Engineer: The target is a type II toxin-antitoxin system RelE/ParE family toxin from Bacteroidota: MANSTSFTSTLSSRAQKEITQAWGWYEERQQGLGDRFVKEIIARIHKIEQSPDRHPTRYRYYKETPVPVFPFLIIYRINKRKRTVRIVSIFHTSLNPRKKY

The starting nanobody is: QVQLQESGGGLVQAGGSLRLSCAASGHTQIIFIMGWFRQAPGKEREFVGAIGTIDGSTSYADSVKDRFTISRDNAKNTVYLEMNNLKPEDTAVYYCAAGVSVSSSSSLPEIYDYWGQGTQVTVSS

Structure prediction before any mutation:
Amino acid sequence: MANSTSFTSTLSSRAQKEITQAWGWYEERQQGLGDRFVKEIIARIHKIEQSPDRHPTRYRYYKETPVPVFPFLIIYRINKRKRTVRIVSIFHTSLNPRKKY
Amino acid sequence: QVQLQESGGGLVQAGGSLRLSCAASGHTQIIFIMGWFRQAPGKEREFVGAIGTIDGSTSYADSVKDRFTISRDNAKNTVYLEMNNLKPEDTAVYYCAAGVSVSSSSSLPEIYDYWGQGTQVTVSS
Repeated sequence: MANSTSFTSTLSSRAQKEITQAWGWYEERQQGLGDRFVKEIIARIHKIEQSPDRHPTRYRYYKETPVPVFPFLIIYRINKRKRTVRIVSIFHTSLNPRKKY
Repeated sequence: QVQLQESGGGLVQAGGSLRLSCAASGHTQIIFIMGWFRQAPGKEREFVGAIGTIDGSTSYADSVKDRFTISRDNAKNTVYLEMNNLKPEDTAVYYCAAGVSVSSSSSLPEIYDYWGQGTQVTVSS
């Protein structure tokens, strides 16, 4: 996948809420930790946009990739025709895996 | 709730410069993107540019690239749009927008949850 033809992404309302809630949780523990968490999310989403097929399909059409440093997975789907990626969830790895989808 | 207030609009001659400001107040800690849009009479609202509040990354519409610069005040919740080499085609109401999304789709108005009232920029020839 060439950089000039990379995908664009959108976040589900679930993923947006999950990011905001995790940001708040980390900021309560340590000032700046929430910002670091969000920075890792941004960087990982950029990686997905550059090579969205790189990560394995785990269940039906969903793909997932770990967020560095933090115990979260980014769960997403690809629309190859529209060249978009839908970020479905920013999922904490300690939660019940059946809640992923 | 987040409130956005634009300022700095006005009348300027072609080739001139103008700096717009957007001050954000309220629950601004959850704002991860701030952007500028503009709308000329009879036209659809157009993306101008955006800045990520966490990583400082910027993006611009092709029509303003190399002429406009978005910056953010360090410890303040203020974003600036520095407009140089202004053209009559830049005449529009300029809107500040803010959102909670970290998406790379910064040009899409629907990712912005909060909007200012707009400030008029008029470029005379």

Where do they meet?

Analyst: Mainly on the target's helices, around Thr20, Trp23, Val38, Ile42 and Glu49, and on a strand carrying Ser9 and Leu11. Numbering is sequential along each chain, not by an antibody scheme. All structures and binding effects here are computed and would need testing by experiment.

Engineer: In the nanobody's CDR1, Phe32 packs against target Trp23 and Val38. What does p.Phe32Leu do?

Analyst: It is predicted to boost binding greatly, and this variant becomes the parent sequence. Leu32 only grazes Val38, but the pose shifts. Binder Ile30 gains a backbone hydrogen bond to target Thr20, and binder Val102 gains one to His46 plus packing on Ile45, while a few other contacts go. Removing the ring probably lets the loops settle differently.

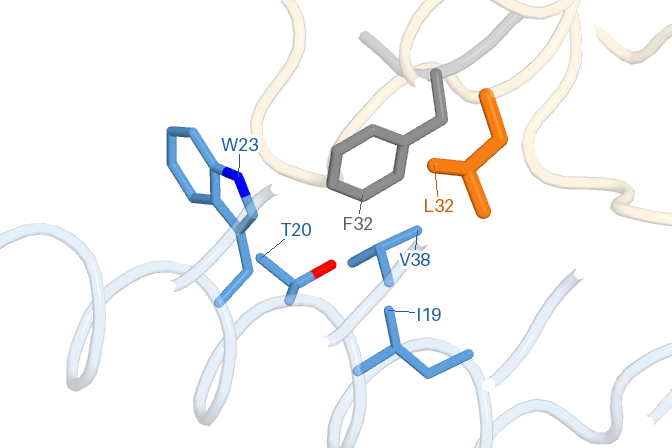
Close-up of p.Phe32Leu near target Trp23 and Val38, with the old side chain gray, the new one orange and target residues blue. Here and below, any dashes link polar atoms that lie close in one sampled model; some don't hold up in repeat predictions, and the text doesn't count them.

Engineer: Ser104 in CDR3 rests on target His46 and hydrogen-bonds to Glu49. What about p.Ser104Tyr?

Analyst: The change is predicted to diminish binding sharply. No reliable pose emerges, perhaps because the ring cannot fit where serine bonds.

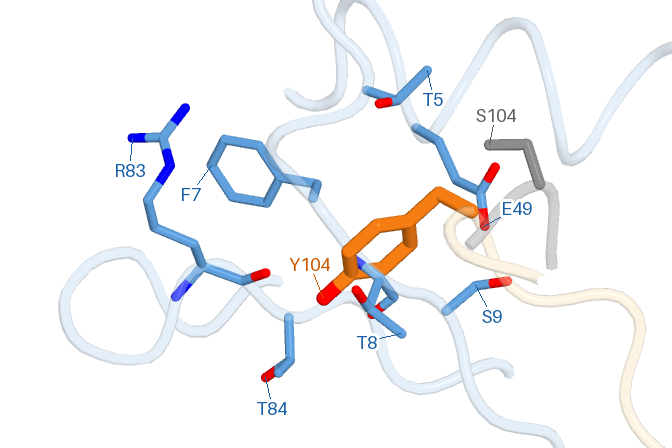
Close-up of p.Ser104Tyr on the parent's pose, near target Ser9 and Glu49.

Engineer: Gln29 in CDR1 now just brushes target Gln16, Lys17 and Thr20. And p.Gln29His?

Analyst: Predicted binding diminishes greatly, and the nanobody's placement becomes uncertain. Such light contacts don't explain the loss.

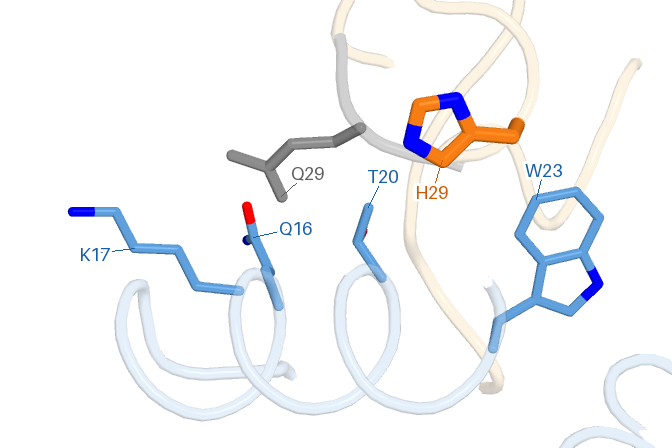
Close-up of p.Gln29His on the parent's pose, near target Gln16, Lys17 and Thr20.

Engineer: How about p.Ser104Gly, at the serine touching target His46 and Glu49?

Analyst: It is predicted to diminish binding severely. Glycine keeps no steady contact, and in the shifted pose binder Ser103 and Ser105 lose hydrogen bonds to target Glu49 and Thr8. Serine's small size and hydroxyl both seem to matter.

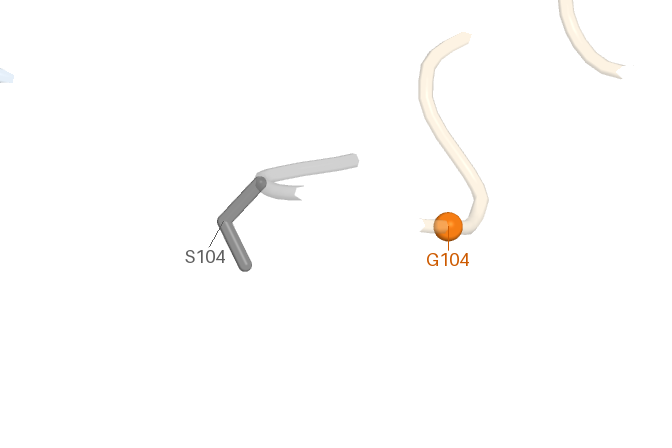
Close-up of p.Ser104Gly with the parent laid onto the new pose, and no target residue near enough to draw.

Engineer: Val102 in CDR3 packs on target Ile42 and Ile45, with a backbone hydrogen bond to His46. What follows from p.Val102Leu?

Analyst: Binding is predicted to diminish a great deal. Leucine keeps both isoleucines and reaches target Leu11, but the His46 bond goes, and binder Ser105 leaves target Thr8. The longer side chain may displace the loop.

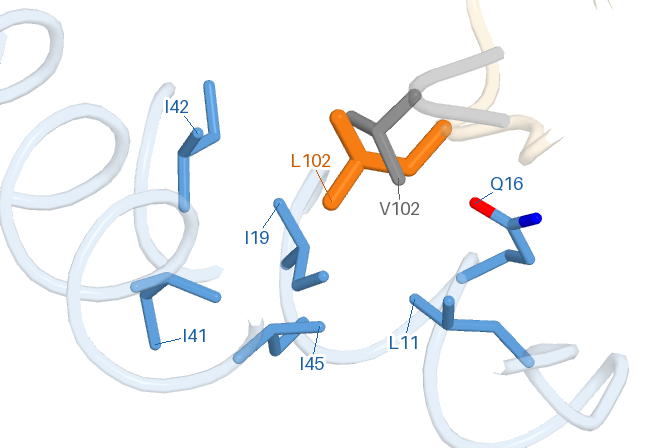
Close-up of p.Val102Leu with the parent laid onto the new pose, near target Leu11, Ile42 and Ile45.

Engineer: Ile54 in CDR2 lies against target Asp35, Val38 and Lys39. How does p.Ile54Thr fare?

Analyst: The predictions have it diminishing binding heavily, with no dependable pose. Threonine is smaller and more polar, so it may fit that helix face less closely.

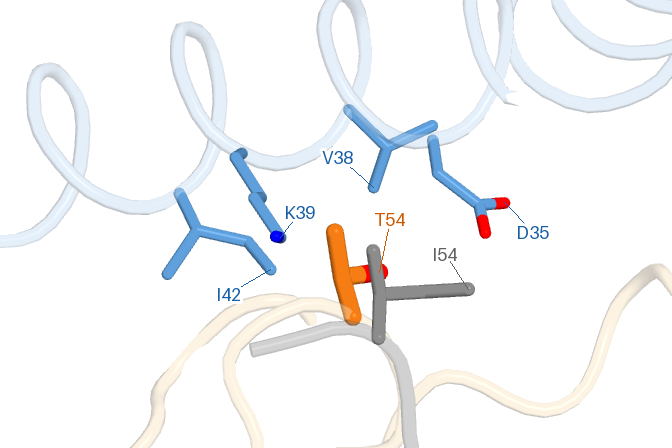
Close-up of p.Ile54Thr on the parent's pose, near target Asp35, Val38 and Lys39.

Engineer: Ile30 in CDR1 packs on target Thr20 and Trp23, and its backbone bonds to Thr20. What of p.Ile30Gly?

Analyst: That is predicted to diminish binding drastically. The complex has no clear arrangement, plausibly because glycine removes the hydrophobic packing and loosens the loop.

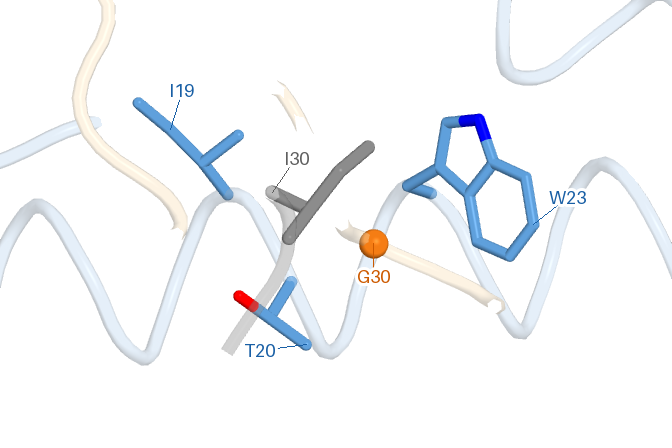
Close-up of p.Ile30Gly near target Thr20 and Trp23.

Engineer: Ser103 in CDR3 hydrogen-bonds to target Glu49. What happens with p.Ser103Leu?

Analyst: It is predicted to diminish binding. Leucine packs on target Ile45 instead, and the pose moves. Binder Ile54 gains target Ile42, and binder Ser101 pairs backbones with target Leu11, but binder Val102 loses Ile42, Ile45 and His46. The gains apparently don't cover the losses.

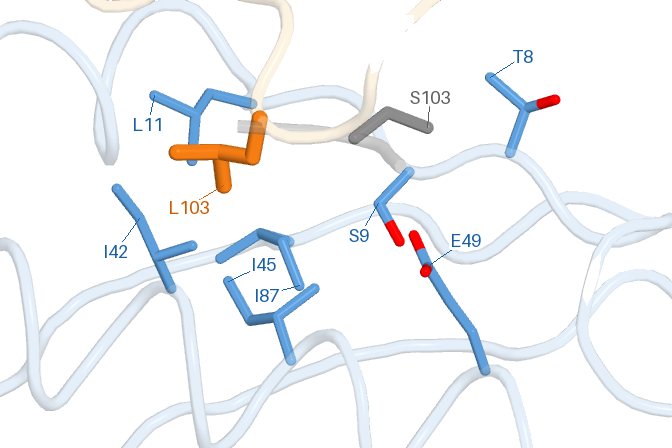
Close-up of p.Ser103Leu near target Ile42, Ile45 and Glu49.

Engineer: Ser101 in CDR3 makes only faint contact with target Ser9. And p.Ser101Leu?

Analyst: Modelled binding diminishes steeply, and no convincing pose remains. There may be little room beside the strand, though the contacts don't establish that.

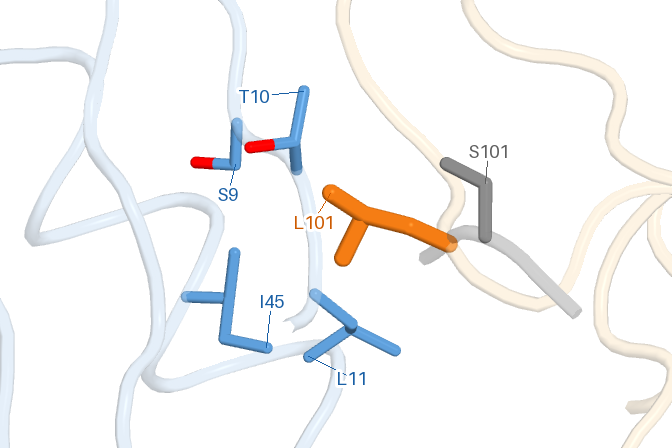
Close-up of p.Ser101Leu near target Ser9, Thr10 and Leu11.

Engineer: What does p.Gln29Ser do to the glutamine skimming target Gln16, Lys17 and Thr20?

Analyst: It is predicted to diminish binding greatly, leaving the pose unresolved. Since a small side chain fares like histidine, crowding alone seems an unlikely cause.

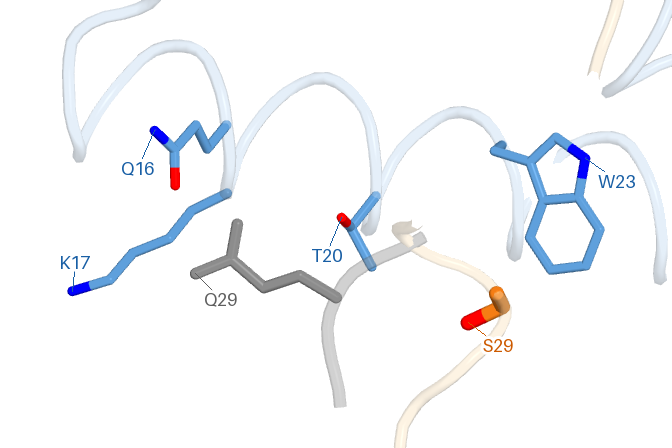
Close-up of p.Gln29Ser on the parent's pose, near target Gln16, Lys17 and Thr20.

Engineer: The parent's Leu32 grazes target Val38. How about p.Leu32Val?

Analyst: Expect binding to diminish sharply. No trustworthy pose appears, so the first gain is probably about more than shrinking the side chain. Leucine's shape may support the loops.

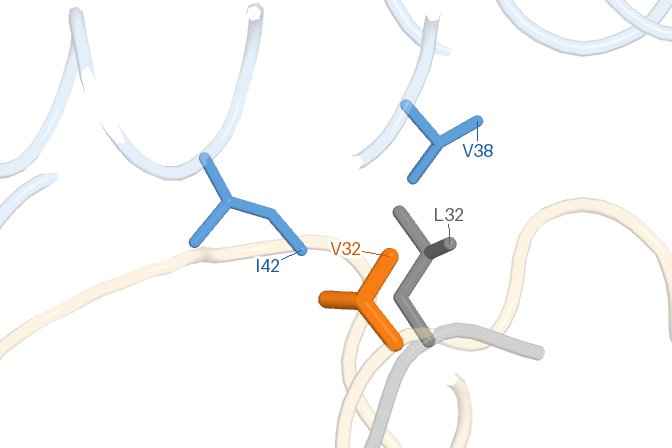
Close-up of p.Leu32Val near target Val38 and Ile42.

Engineer: And p.Ser103Ile, at the serine bonded to target Glu49?

Analyst: Binding is predicted to diminish. Isoleucine packs on target Ile42 and Ile45, but the pose shifts and binder Val102 loses Ile42 and His46. Like leucine, it seems to compete for its neighbor's hydrophobic patch while giving up the Glu49 bond.

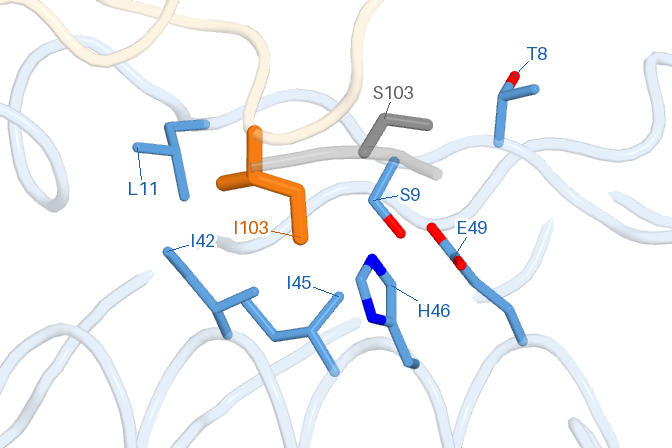
Close-up of p.Ser103Ile near target Ile42, Ile45 and Glu49.

Engineer: What about p.Ser103Glu at that same Glu49 contact?

Analyst: This one is predicted to diminish binding severely, with no settled pose. Replacing a hydrogen-bond donor with a negative charge likely repels the target's glutamate.

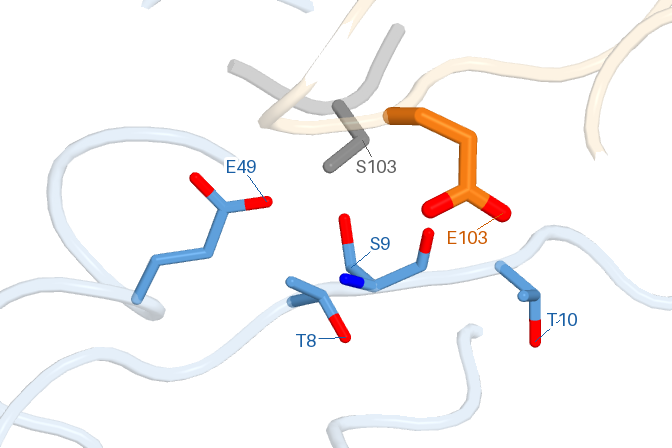
Close-up of p.Ser103Glu near target Ser9 and Glu49.

Engineer: How does p.Ile54Leu do, where isoleucine meets target Asp35, Val38 and Lys39?

Analyst: It is predicted to diminish binding greatly. Leucine touches the same residues, so the contacts don't account for it. Isoleucine's exact shape may matter.

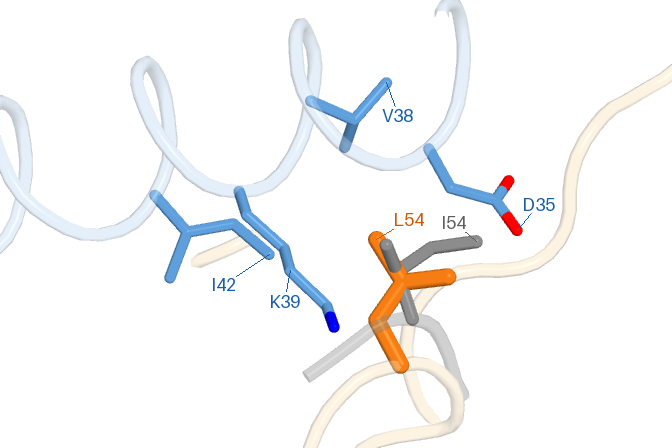
Close-up of p.Ile54Leu near target Asp35, Val38 and Lys39.

Engineer: Leu108 in CDR3 packs on target Thr8. What comes of p.Leu108Lys?

Analyst: Predicted binding diminishes. Lysine hydrogen-bonds to Thr8, while binder Ile30 loses its packing on target Thr20. An exposed hydrogen bond competes with water and may not repay the lost packing.

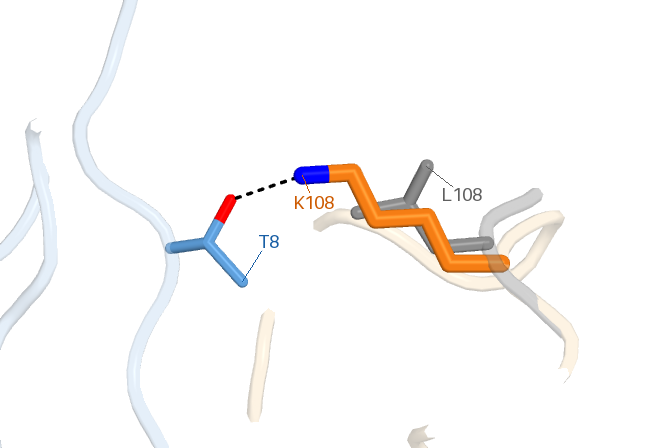
Close-up of p.Leu108Lys near target Thr8.

Engineer: Ile30 has that Thr20 and Trp23 packing on the target, plus its backbone bond. And p.Ile30Pro?

Analyst: The change is predicted to diminish binding drastically, and the pose is uncertain. Proline lacks a backbone NH and restricts the loop, which could disrupt both kinds of contact.

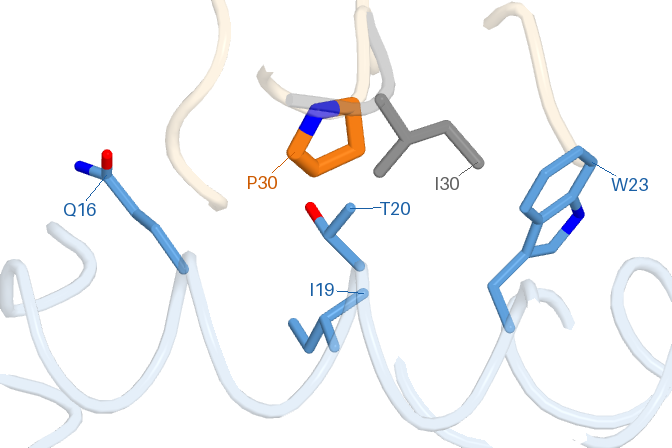
Close-up of p.Ile30Pro on the parent's pose, near target Thr20 and Trp23.

Engineer: What about p.Ile30Thr, against the same target Thr20 and Trp23?

Analyst: Computed binding diminishes heavily, again without a reliable pose. Threonine keeps the branching and backbone NH, so isoleucine's hydrophobic bulk is probably needed.

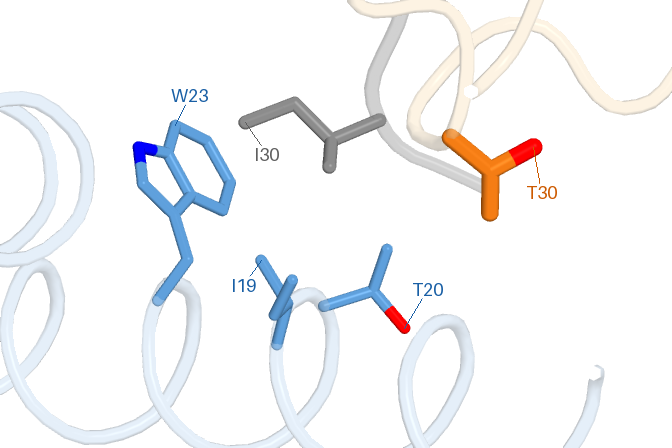
Close-up of p.Ile30Thr near target Thr20 and Trp23.

Engineer: And p.Gln29Leu, at the light contact with target Gln16, Lys17 and Thr20?

Analyst: It is predicted to diminish binding sharply, with no credible pose. Leucine, histidine and serine all lack glutamine's long, amide-tipped side chain, which may be what counts.

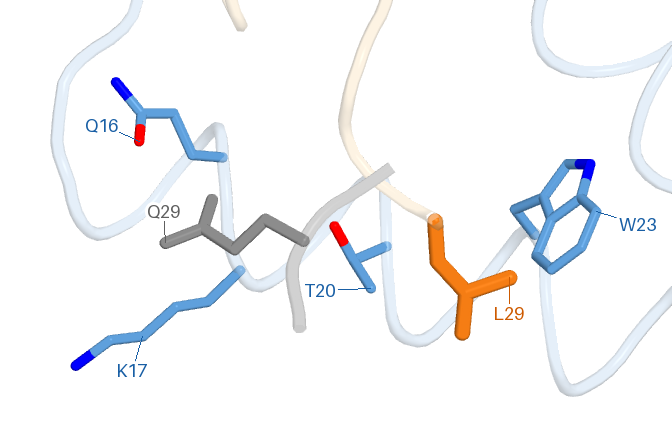
Close-up of p.Gln29Leu on the parent's pose, near target Gln16, Lys17 and Thr20.

Engineer: Val102 sits on target Ile42 and Ile45 and bonds through its backbone to His46. What does p.Val102Thr do?

Analyst: It is predicted to boost binding, and this variant becomes the parent sequence. Threonine keeps all those contacts. Binder Gln29 gains a hydrogen bond to target Lys17's backbone, while binder Ser105 stops packing on Thr8. Unlike leucine, threonine matches valine's shape, which probably preserves the fit, though the hydroxyl's contribution is unclear.

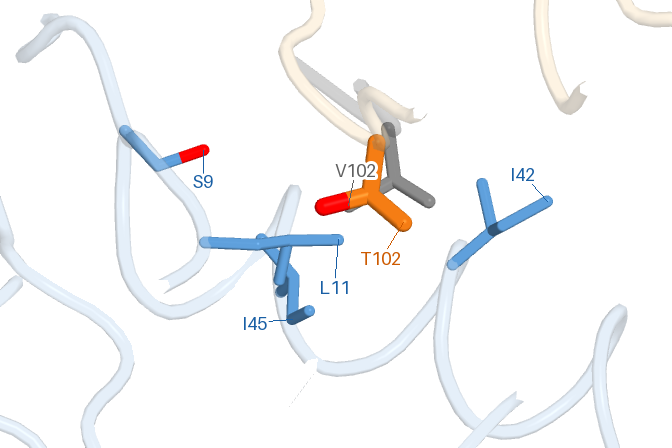
Close-up of p.Val102Thr near target Leu11, Ile42 and Ile45.

Engineer: Which design is best overall?

Analyst: The one carrying p.Phe32Leu/p.Val102Thr, which together are predicted to boost binding greatly over the start, with moderate confidence in the interface: QVQLQESGGGLVQAGGSLRLSCAASGHTQIILIMGWFRQAPGKEREFVGAIGTIDGSTSYADSVKDRFTISRDNAKNTVYLEMNNLKPEDTAVYYCAAGVSTSSSSSLPEIYDYWGQGTQVTVSS

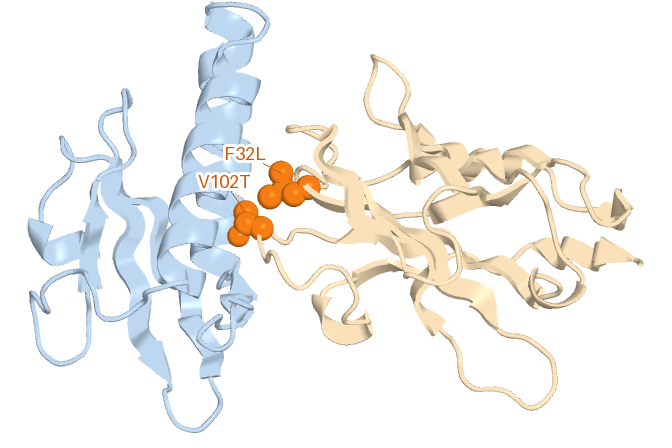
The final complex, with the target pale blue, the binder pale orange and the changed side chains as orange spheres.

Engineer: So what does this target want from a binder?

Analyst: The predictions favor isoleucine at binder position 30, against target Thr20 and Trp23, and at 54, against Asp35, Val38 and Lys39. They favor a compact, branched residue at 102, ideally threonine, on target Ile42 and Ile45, with its backbone bonded to His46. Serines suit 103 and 104, where they hydrogen-bond to target Glu49. Binder Ser105 bonds to target Thr8, and framework Lys76 forms a salt bridge with target Asp35, though neither is varied here.

They also favor keeping the binder's Gln29, Leu32, Ser101 and Leu108, however modest their contacts look. They argue against larger side chains at binder positions 101 to 104, a negative charge facing target Glu49, and glycine or proline in place of the interface residues tried.